# Side-chain replacements in a nanobody against acetyl-CoA acetyltransferase

The target is acetyl-CoA acetyltransferase from Bacillales, possibly a single domain of it: MGIQAGMQQRVLYQADNQYVQNLKSVRHHLHNVCRQHVNQLVQVQTMDGQIVTGRILGCDRGLFYLGVQQHGGQRAFFGSSDEAILTLVLYELLVITLLYT

The starting nanobody is: QLQLVESGGGLVQAGGSMRLSCAASGTIENYVMGWHRQAPGKQRELVARIVSRFPTYDDSVKGRFTISRDNTKNTVYLQMNSLKVEDTAVYYCAARLLRPGKPDSDSPEYWGQGTQVTVSS

This is the structural model for those sequences.
């Protein structure tokens, strides 16, 4: 008898193969940018128009971690106790600009 | 509910080393884990945090303390080297769920019971 007669499945979404390959390429590139610029000060622009300045802490599992100065008007040195962690979704990043070389 | 249990505290001479452990009751992979400390008469303060494998430290402990995590054992560690009398405090393990799009808060959602660390001169 049919073994799947009591269980039914319907695919609701399947990404196009070319789209998947493009995403993998972007992921690889952004991971390299993150790895090469750890602790450096950057400005990040996201898909929803957010613009954030912070130091790169790292990225992992599709997430991008920035150390950002807490709102208080003080520009402090990196690693300050005023630093908060902002987590961004890696695929929502549009522009990453190095602020100091 | 995530439960956290610290161990490894005690008495140590200045210049010495000590390792704290924090065992979690569940999966910690999606949490920002941290250590805070509270000295007598002072407010609890952040010592170290780790998001994923990326640690951050309070300036007073940078270079002396190392936070690490083992997600397979649901355990977080604090290795404390070159201990000073001013490191004497109750040390608390803390956790908060990682939430993309917002800066983390200074208010962790889960706390351990604390473990006393006493550094004698």

The site is a stretch of target strands and adjoining loops. Binder CDR2 sets Phe54 against target Tyr65 and the segment from Leu57 to Asp60, while binder Ser52 and Arg53 make polar contacts with that aspartate. Binder Val51 lies against target Tyr65 and Ile85. CDR3 runs alongside a target strand, pairing its backbone with Ile85 and Thr87.

Numbering is sequential along each chain, with no antibody scheme. All structures and binding effects here are computed, not measured. Each variant is compared with the parent sequence, meaning the best design up to that point.

## 1. Pro103Leu

Pro103Leu — predicted call: no real difference. The CDR3 proline rests on target Leu86, and leucine extends that contact to Val68. However, binder Asp104 loses its backbone hydrogen bond to target Ile85, among other shifts, so gains and losses may cancel. Proline stays.

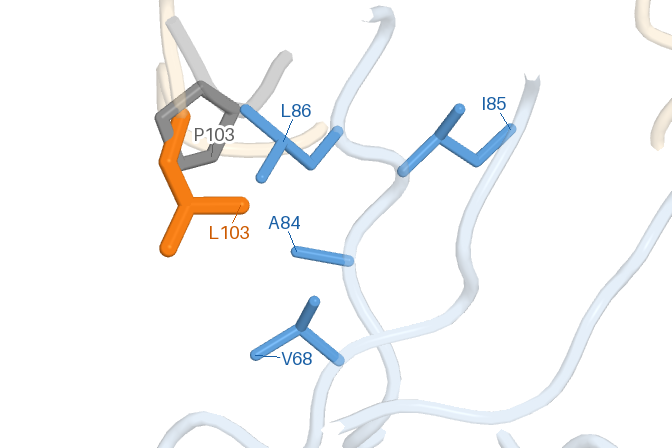
Pro103Leu beside target Val68, Ala84, Ile85 and Leu86, with the old side chain gray, the new one orange and target residues blue. Only one of the repeated predictions is pictured each time, with dashes for its possible hydrogen bonds; a bond that most other predictions lack is treated as absent in the text.

## 2. Lys102Met

When Lys102Met is introduced, the modelled complex is about as tight as before. This CDR3 lysine only grazes target Ile85 and Leu86, and methionine only grazes Leu86, so the hydrophobic side chain apparently finds little to bury.

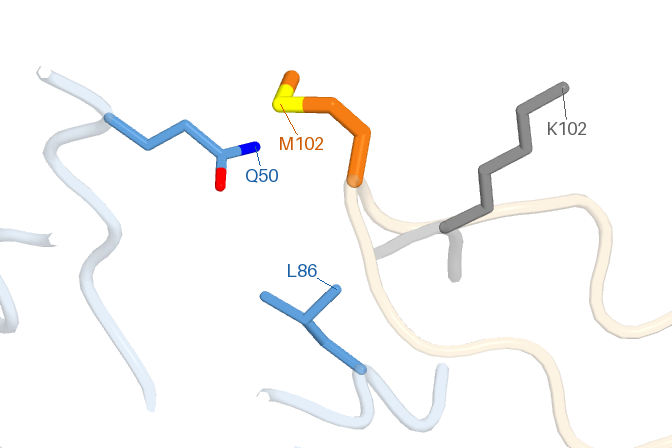
Lys102Met with target Gln50 and Leu86.

## 3. Asp58Gly

Asp58Gly leaves predicted binding essentially unchanged. The CDR2 aspartate brushes target Ser81, and glycine has no lasting contact. There seems to be little here to lose.

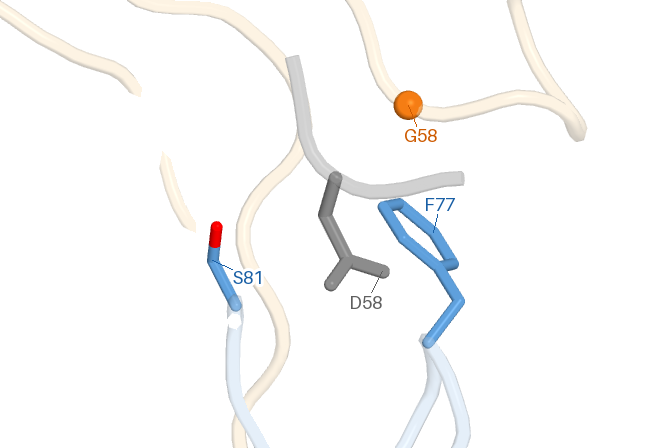
Asp58Gly with target Phe77 and Ser81.

## 4. Glu29Asp

Glu29Asp — computed call: about the same. In CDR1, glutamate forms a salt bridge with target Arg61, which the shorter aspartate hardly reaches. The bridge probably contributes little, as is common when charged groups can be solvated instead.

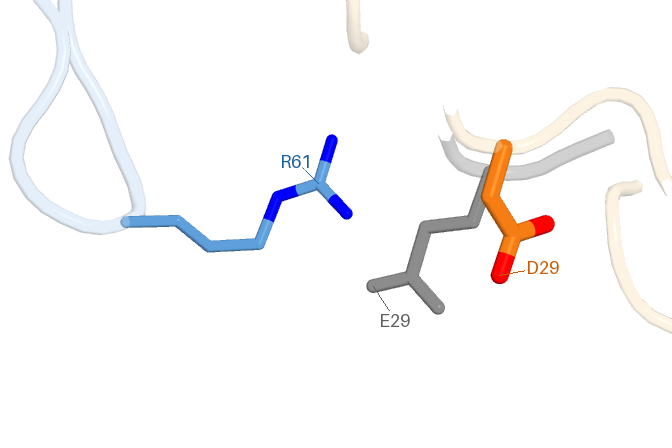
Glu29Asp with target Arg61.

## 5. Asp106Gly

When Asp106Gly is introduced, the predicted complex is tighter. The CDR3 aspartate has no persistent contact, and glycine only skims target Ala76 and Phe77, but the pose shifts. Binder Val32 and Arg49 now meet target Phe78, although Arg49 also approaches the like charge of target Arg55 and binder Thr56 leaves target Leu57.

Removing a carboxylate near a hydrophobic loop, or freeing the backbone, may allow this new seating. The variant becomes the parent sequence.

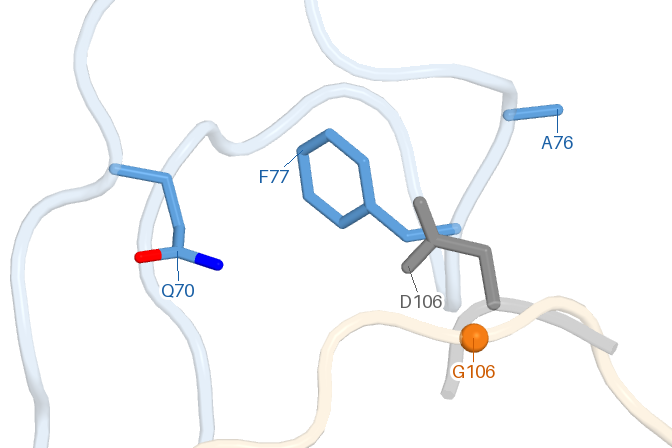
Asp106Gly with target Gln70, Ala76 and Phe77.

## 6. Thr56Gln

Thr56Gln makes predicted binding weaker. In the parent sequence, this CDR2 threonine hydrogen-bonds to target Arg55. Glutamine instead touches target Leu57 and bonds to Glu83, while binder Arg49 loses its salt bridge to that same glutamate. The longer amide may be competing for a neighbour's partner.

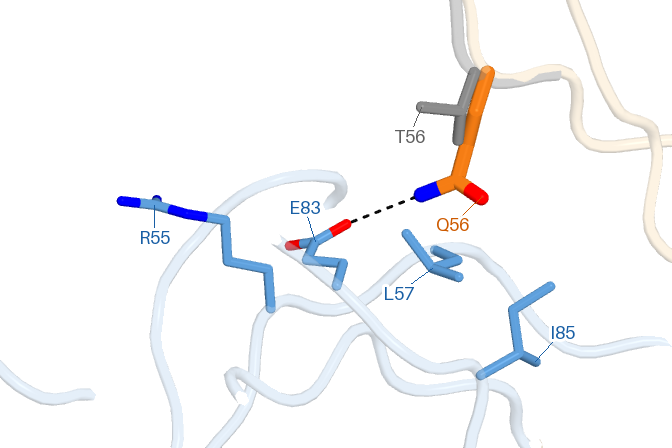
Thr56Gln among target Arg55, Leu57, Glu83 and Ile85.

## 7. Pro103Leu

Pro103Leu, now alongside Gly106 — predicted call: no appreciable difference. Leucine adds target Val68 and Ala84 to the Leu86 contact, and binder Leu98 gains target Ile85. Meanwhile, binder Pro100 leaves target Thr87 and binder Gly101 loses its hydrogen bond to target Gln50. The trade looks even, and proline is retained.

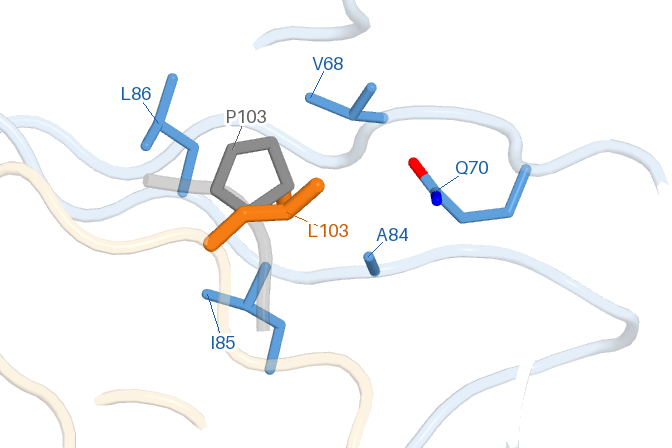
Pro103Leu with target Val68, Gln70 and Ala84 to Leu86.

## 8. Thr56Asn

When Thr56Asn is introduced, the modelled complex is much weaker. Asparagine gives up the hydrogen bond to target Arg55 and makes only glancing contact with it and Glu83. Both amides tried here lose that bond, which suggests that threonine's hydroxyl is well placed. Asparagine may fare worse than glutamine because it gains no substitute bond.

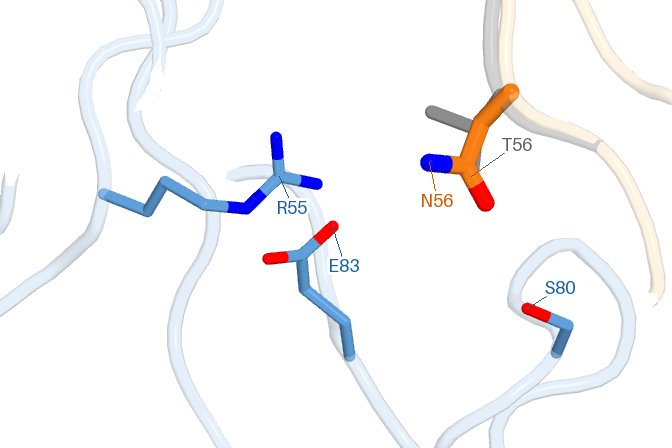
Thr56Asn with target Arg55, Ser80 and Glu83.

## 9. Ser107Ala

Ser107Ala makes little difference to computed binding. The CDR3 serine's faint contact with target Phe77 disappears, as does the contact between binder Arg49 and target Phe78. The hydroxyl seems dispensable, but with nothing gained, serine stays.

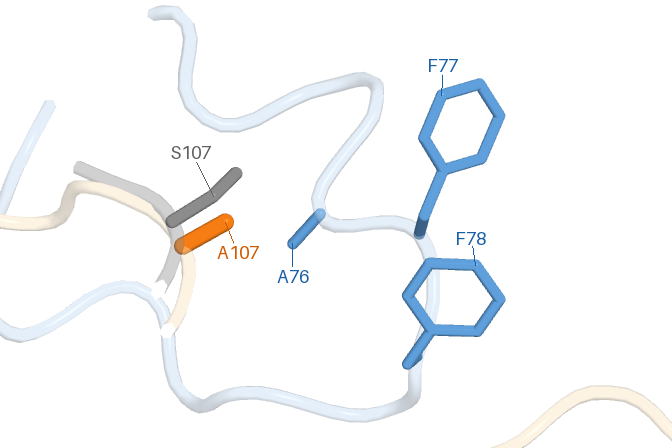
Ser107Ala with target Ala76, Phe77 and Phe78.

## 10. Gly34Phe

Gly34Phe — predicted call: worse. This CDR1 glycine lies just within reach of target Phe78, yet phenylalanine makes no stable target contact, and binder Val32 and Arg49 both lose Phe78. The added ring probably crowds the space that the target's own ring occupies.

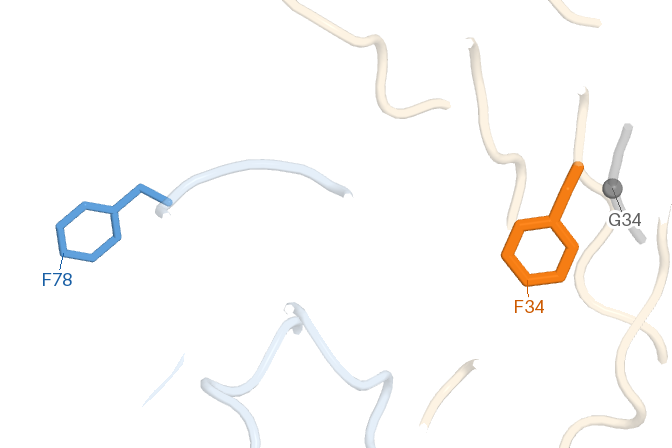
Gly34Phe with target Phe78.

## 11. Ser107Tyr

When Ser107Tyr is introduced, the computed complex is weaker. Where serine brushes target Phe77, tyrosine finds no regular partner, and binder Ser105 comes away from target Ala84. Since alanine is tolerated, the likely problem is bulk that disturbs the loop.

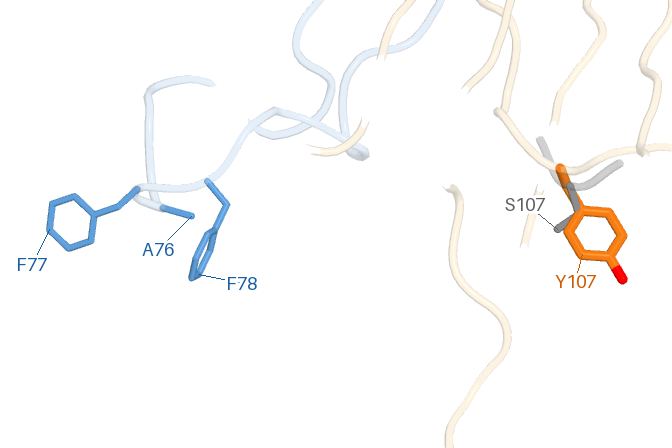
Ser107Tyr with target Ala76, Phe77 and Phe78.

## 12. Asp104Ser

Asp104Ser weakens predicted binding. Serine keeps this CDR3 position's backbone pairing with target Ile85 and even adds a side-chain hydrogen bond to that backbone. The losses lie elsewhere: binder Val32 and Arg49 leave target Phe78, and binder Pro100 leaves target Thr87. The local bond apparently cannot repay the lost packing.

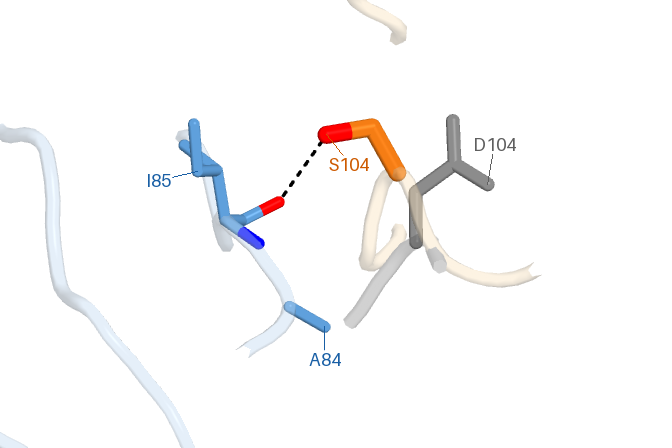
Asp104Ser with target Ala84 and Ile85.

## 13. Gly101Thr

Gly101Thr — modelled call: far worse. The backbone of this CDR3 glycine hydrogen-bonds to target Gln50 and to the backbone of Thr87. With threonine, the binder cannot be placed reliably, so there are no new contacts to interpret. A β-branched side chain may be incompatible with the conformation that brings the loop onto the strand.

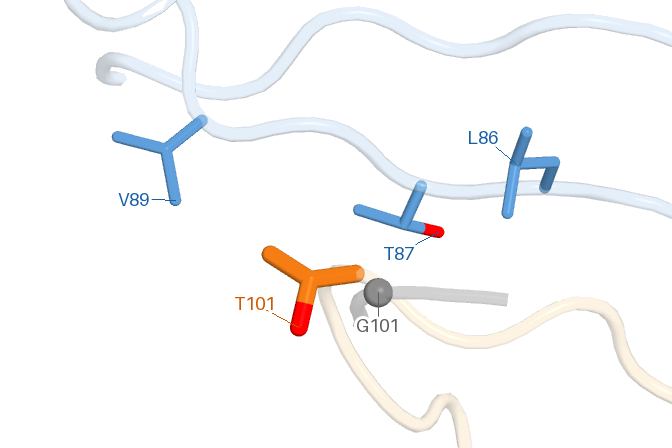
Gly101Thr with target Leu86, Thr87 and Val89.

## 14. Lys102Arg

When Lys102Arg is introduced, the predicted complex is weaker. Both side chains are positive, and both merely skim target Ile85 and Leu86. Binder Val32 and Arg49 lose target Phe78, and binder Gly101 loses target Gln50, but the local contacts do not explain why.

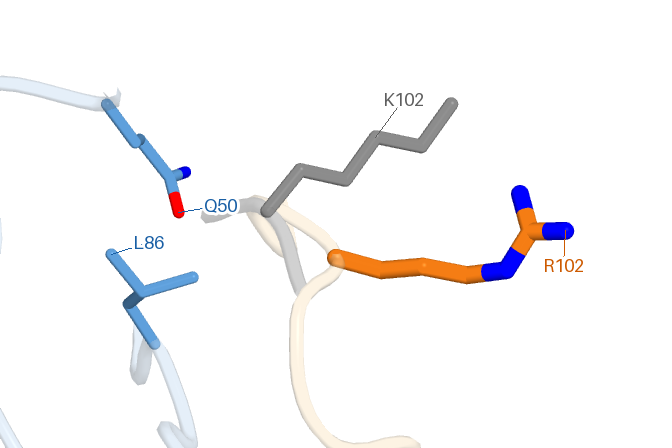
Lys102Arg with target Gln50 and Leu86.

## 15. Pro103Phe

Pro103Phe makes modelled binding weaker. Like leucine, phenylalanine reaches target Val68 as well as Leu86, while binder Gly101 loses target Gln50. Binder Ser105 also leaves target Ala84. Given that leucine is tolerated in this same parent sequence, the larger, rigid ring may be harder to accommodate.

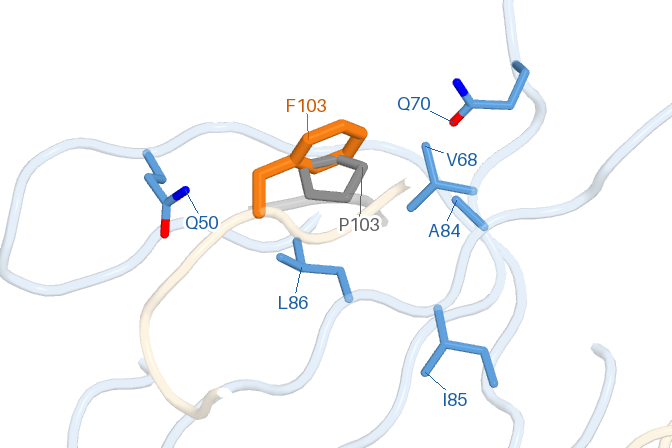
Pro103Phe with target Gln50, Val68, Gln70 and Ala84 to Leu86.

## 16. Glu109Ile

Glu109Ile — predicted call: better. Neither side chain at this CDR3 position holds a target contact, so the effect appears indirect. Binder Leu98 and Asp104 close onto target Ile85, with Asp104 adding a hydrogen bond to its backbone. In exchange, binder Pro100, Gly101 and Ser105 lose target Thr87, Gln50 and Ala84, respectively.

Replacing a charge with a β-branched hydrophobic residue may settle the loop around target Ile85. This replacement joins Asp106Gly in the parent sequence.

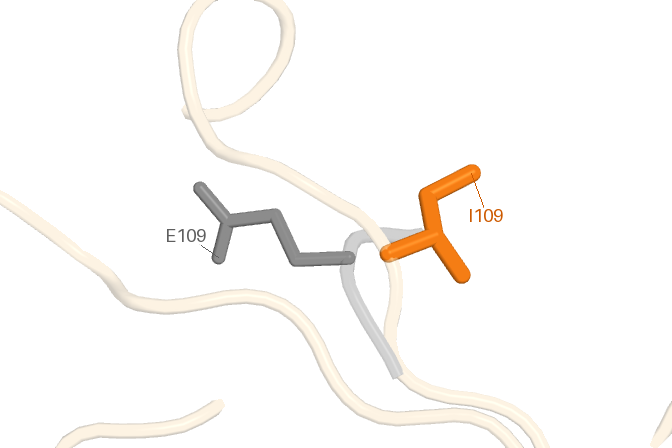
Glu109Ile, with the old binder laid onto the new pose and no target residue near enough to draw.

## 17. Leu98Val

When Leu98Val is introduced, the modelled complex is weaker. The CDR3 leucine lies against target Ile85, whereas valine meets Thr87 instead. Valine is still hydrophobic, but it seems too short to preserve the more useful contact.

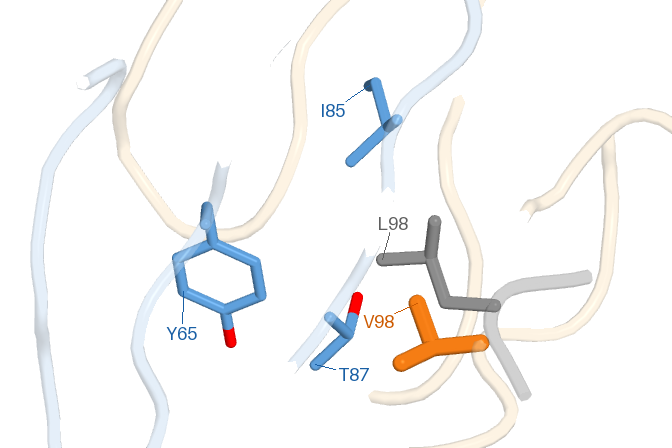
Leu98Val with target Tyr65, Ile85 and Thr87.

## 18. Leu98His

Leu98His makes predicted binding much weaker. Histidine contacts target Tyr65 and hydrogen-bonds to Thr87, and binder Pro103 settles on target Leu86. As with valine, though, the contact with target Ile85 is lost. The cost of desolvating a polar ring in this largely hydrophobic spot could account for the larger penalty.

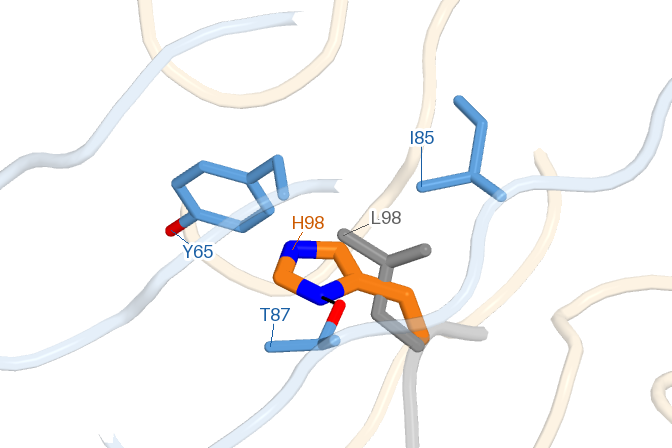
Leu98His with target Tyr65, Ile85 and Thr87.

## 19. Pro103Leu

Pro103Leu, now alongside Gly106 and Ile109 — predicted call: better. In this parent sequence, proline only grazes target Ala84, Ile85 and Leu86, whereas leucine sits against Val68 and Leu86. Binder Leu98 gains target Tyr65 and binder Lys102 pairs its backbone with target Thr87, although binder Ser105 loses a hydrogen bond to target Gln70.

The same replacement was neutral in earlier backgrounds, where proline already covered target Leu86. Here it plausibly fills a gap while extending the strand pairing, and it is kept.

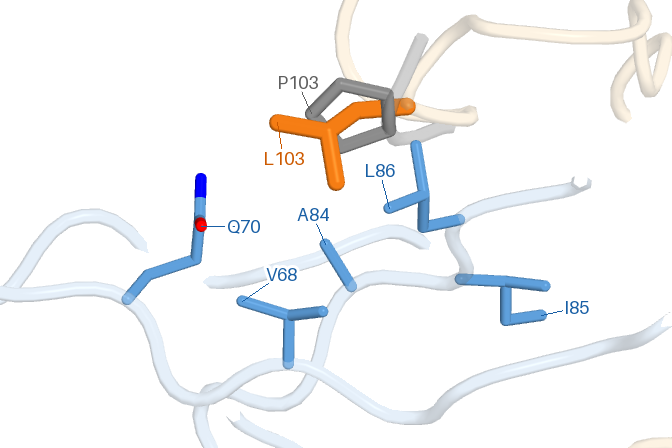
Pro103Leu among target Val68, Gln70, Ala84, Ile85 and Leu86.

## The resulting design

The best design carries Pro103Leu + Asp106Gly + Glu109Ile. It is predicted to bind far better than the starting nanobody, with a confidently modelled interface.

Its sequence is: QLQLVESGGGLVQAGGSMRLSCAASGTIENYVMGWHRQAPGKQRELVARIVSRFPTYDDSVKGRFTISRDNTKNTVYLQMNSLKVEDTAVYYCAARLLRPGKLDSGSPIYWGQGTQVTVSS

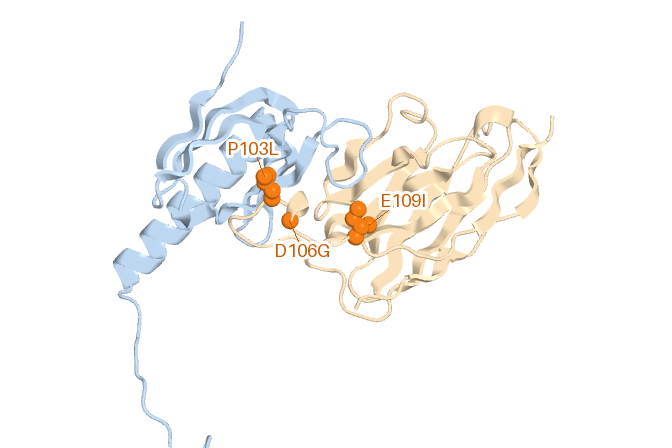
The whole final complex, with the target pale blue, the binder pale orange and the side chains that differ from the start as orange spheres.

## What this target wants from a binder

The predictions favor a CDR3 that pairs its backbone with the target strand, binder Gly101 and Lys102 with target Thr87 and binder Asp104 with target Ile85. Aliphatic side chains flank that pairing: binder Leu98 covers target Tyr65 and Ile85, and binder Leu103 covers target Val68 and Leu86. Leu103 helps only in the background containing both Gly106 and Ile109, so a neutral replacement can deserve another look after its loop changes.

In CDR2, the predictions favor threonine at 56, with its hydroxyl near target Arg55. Binder Val51 and Phe54 supply hydrophobic contact around target Tyr65, binder Ser52 and Arg53 engage target Asp60, and binder Arg49 forms a salt bridge with target Glu83, though no variant tests these residues.

The target's aromatic loop appears to need room. In the final model, target Phe78 meets binder His36, Arg49 and Ala94, while target Phe77 meets binder Arg96 and Ile109. On the binder, the predictions favor glycine at 34 and 106, a small residue at 107, and isoleucine over glutamate at 109.

They disfavor aromatic replacements at binder positions 34, 103 and 107, a shorter or polar residue at 98, amides at 56, and threonine at 101. Even the modest changes to arginine at 102 and serine at 104 weaken predicted binding.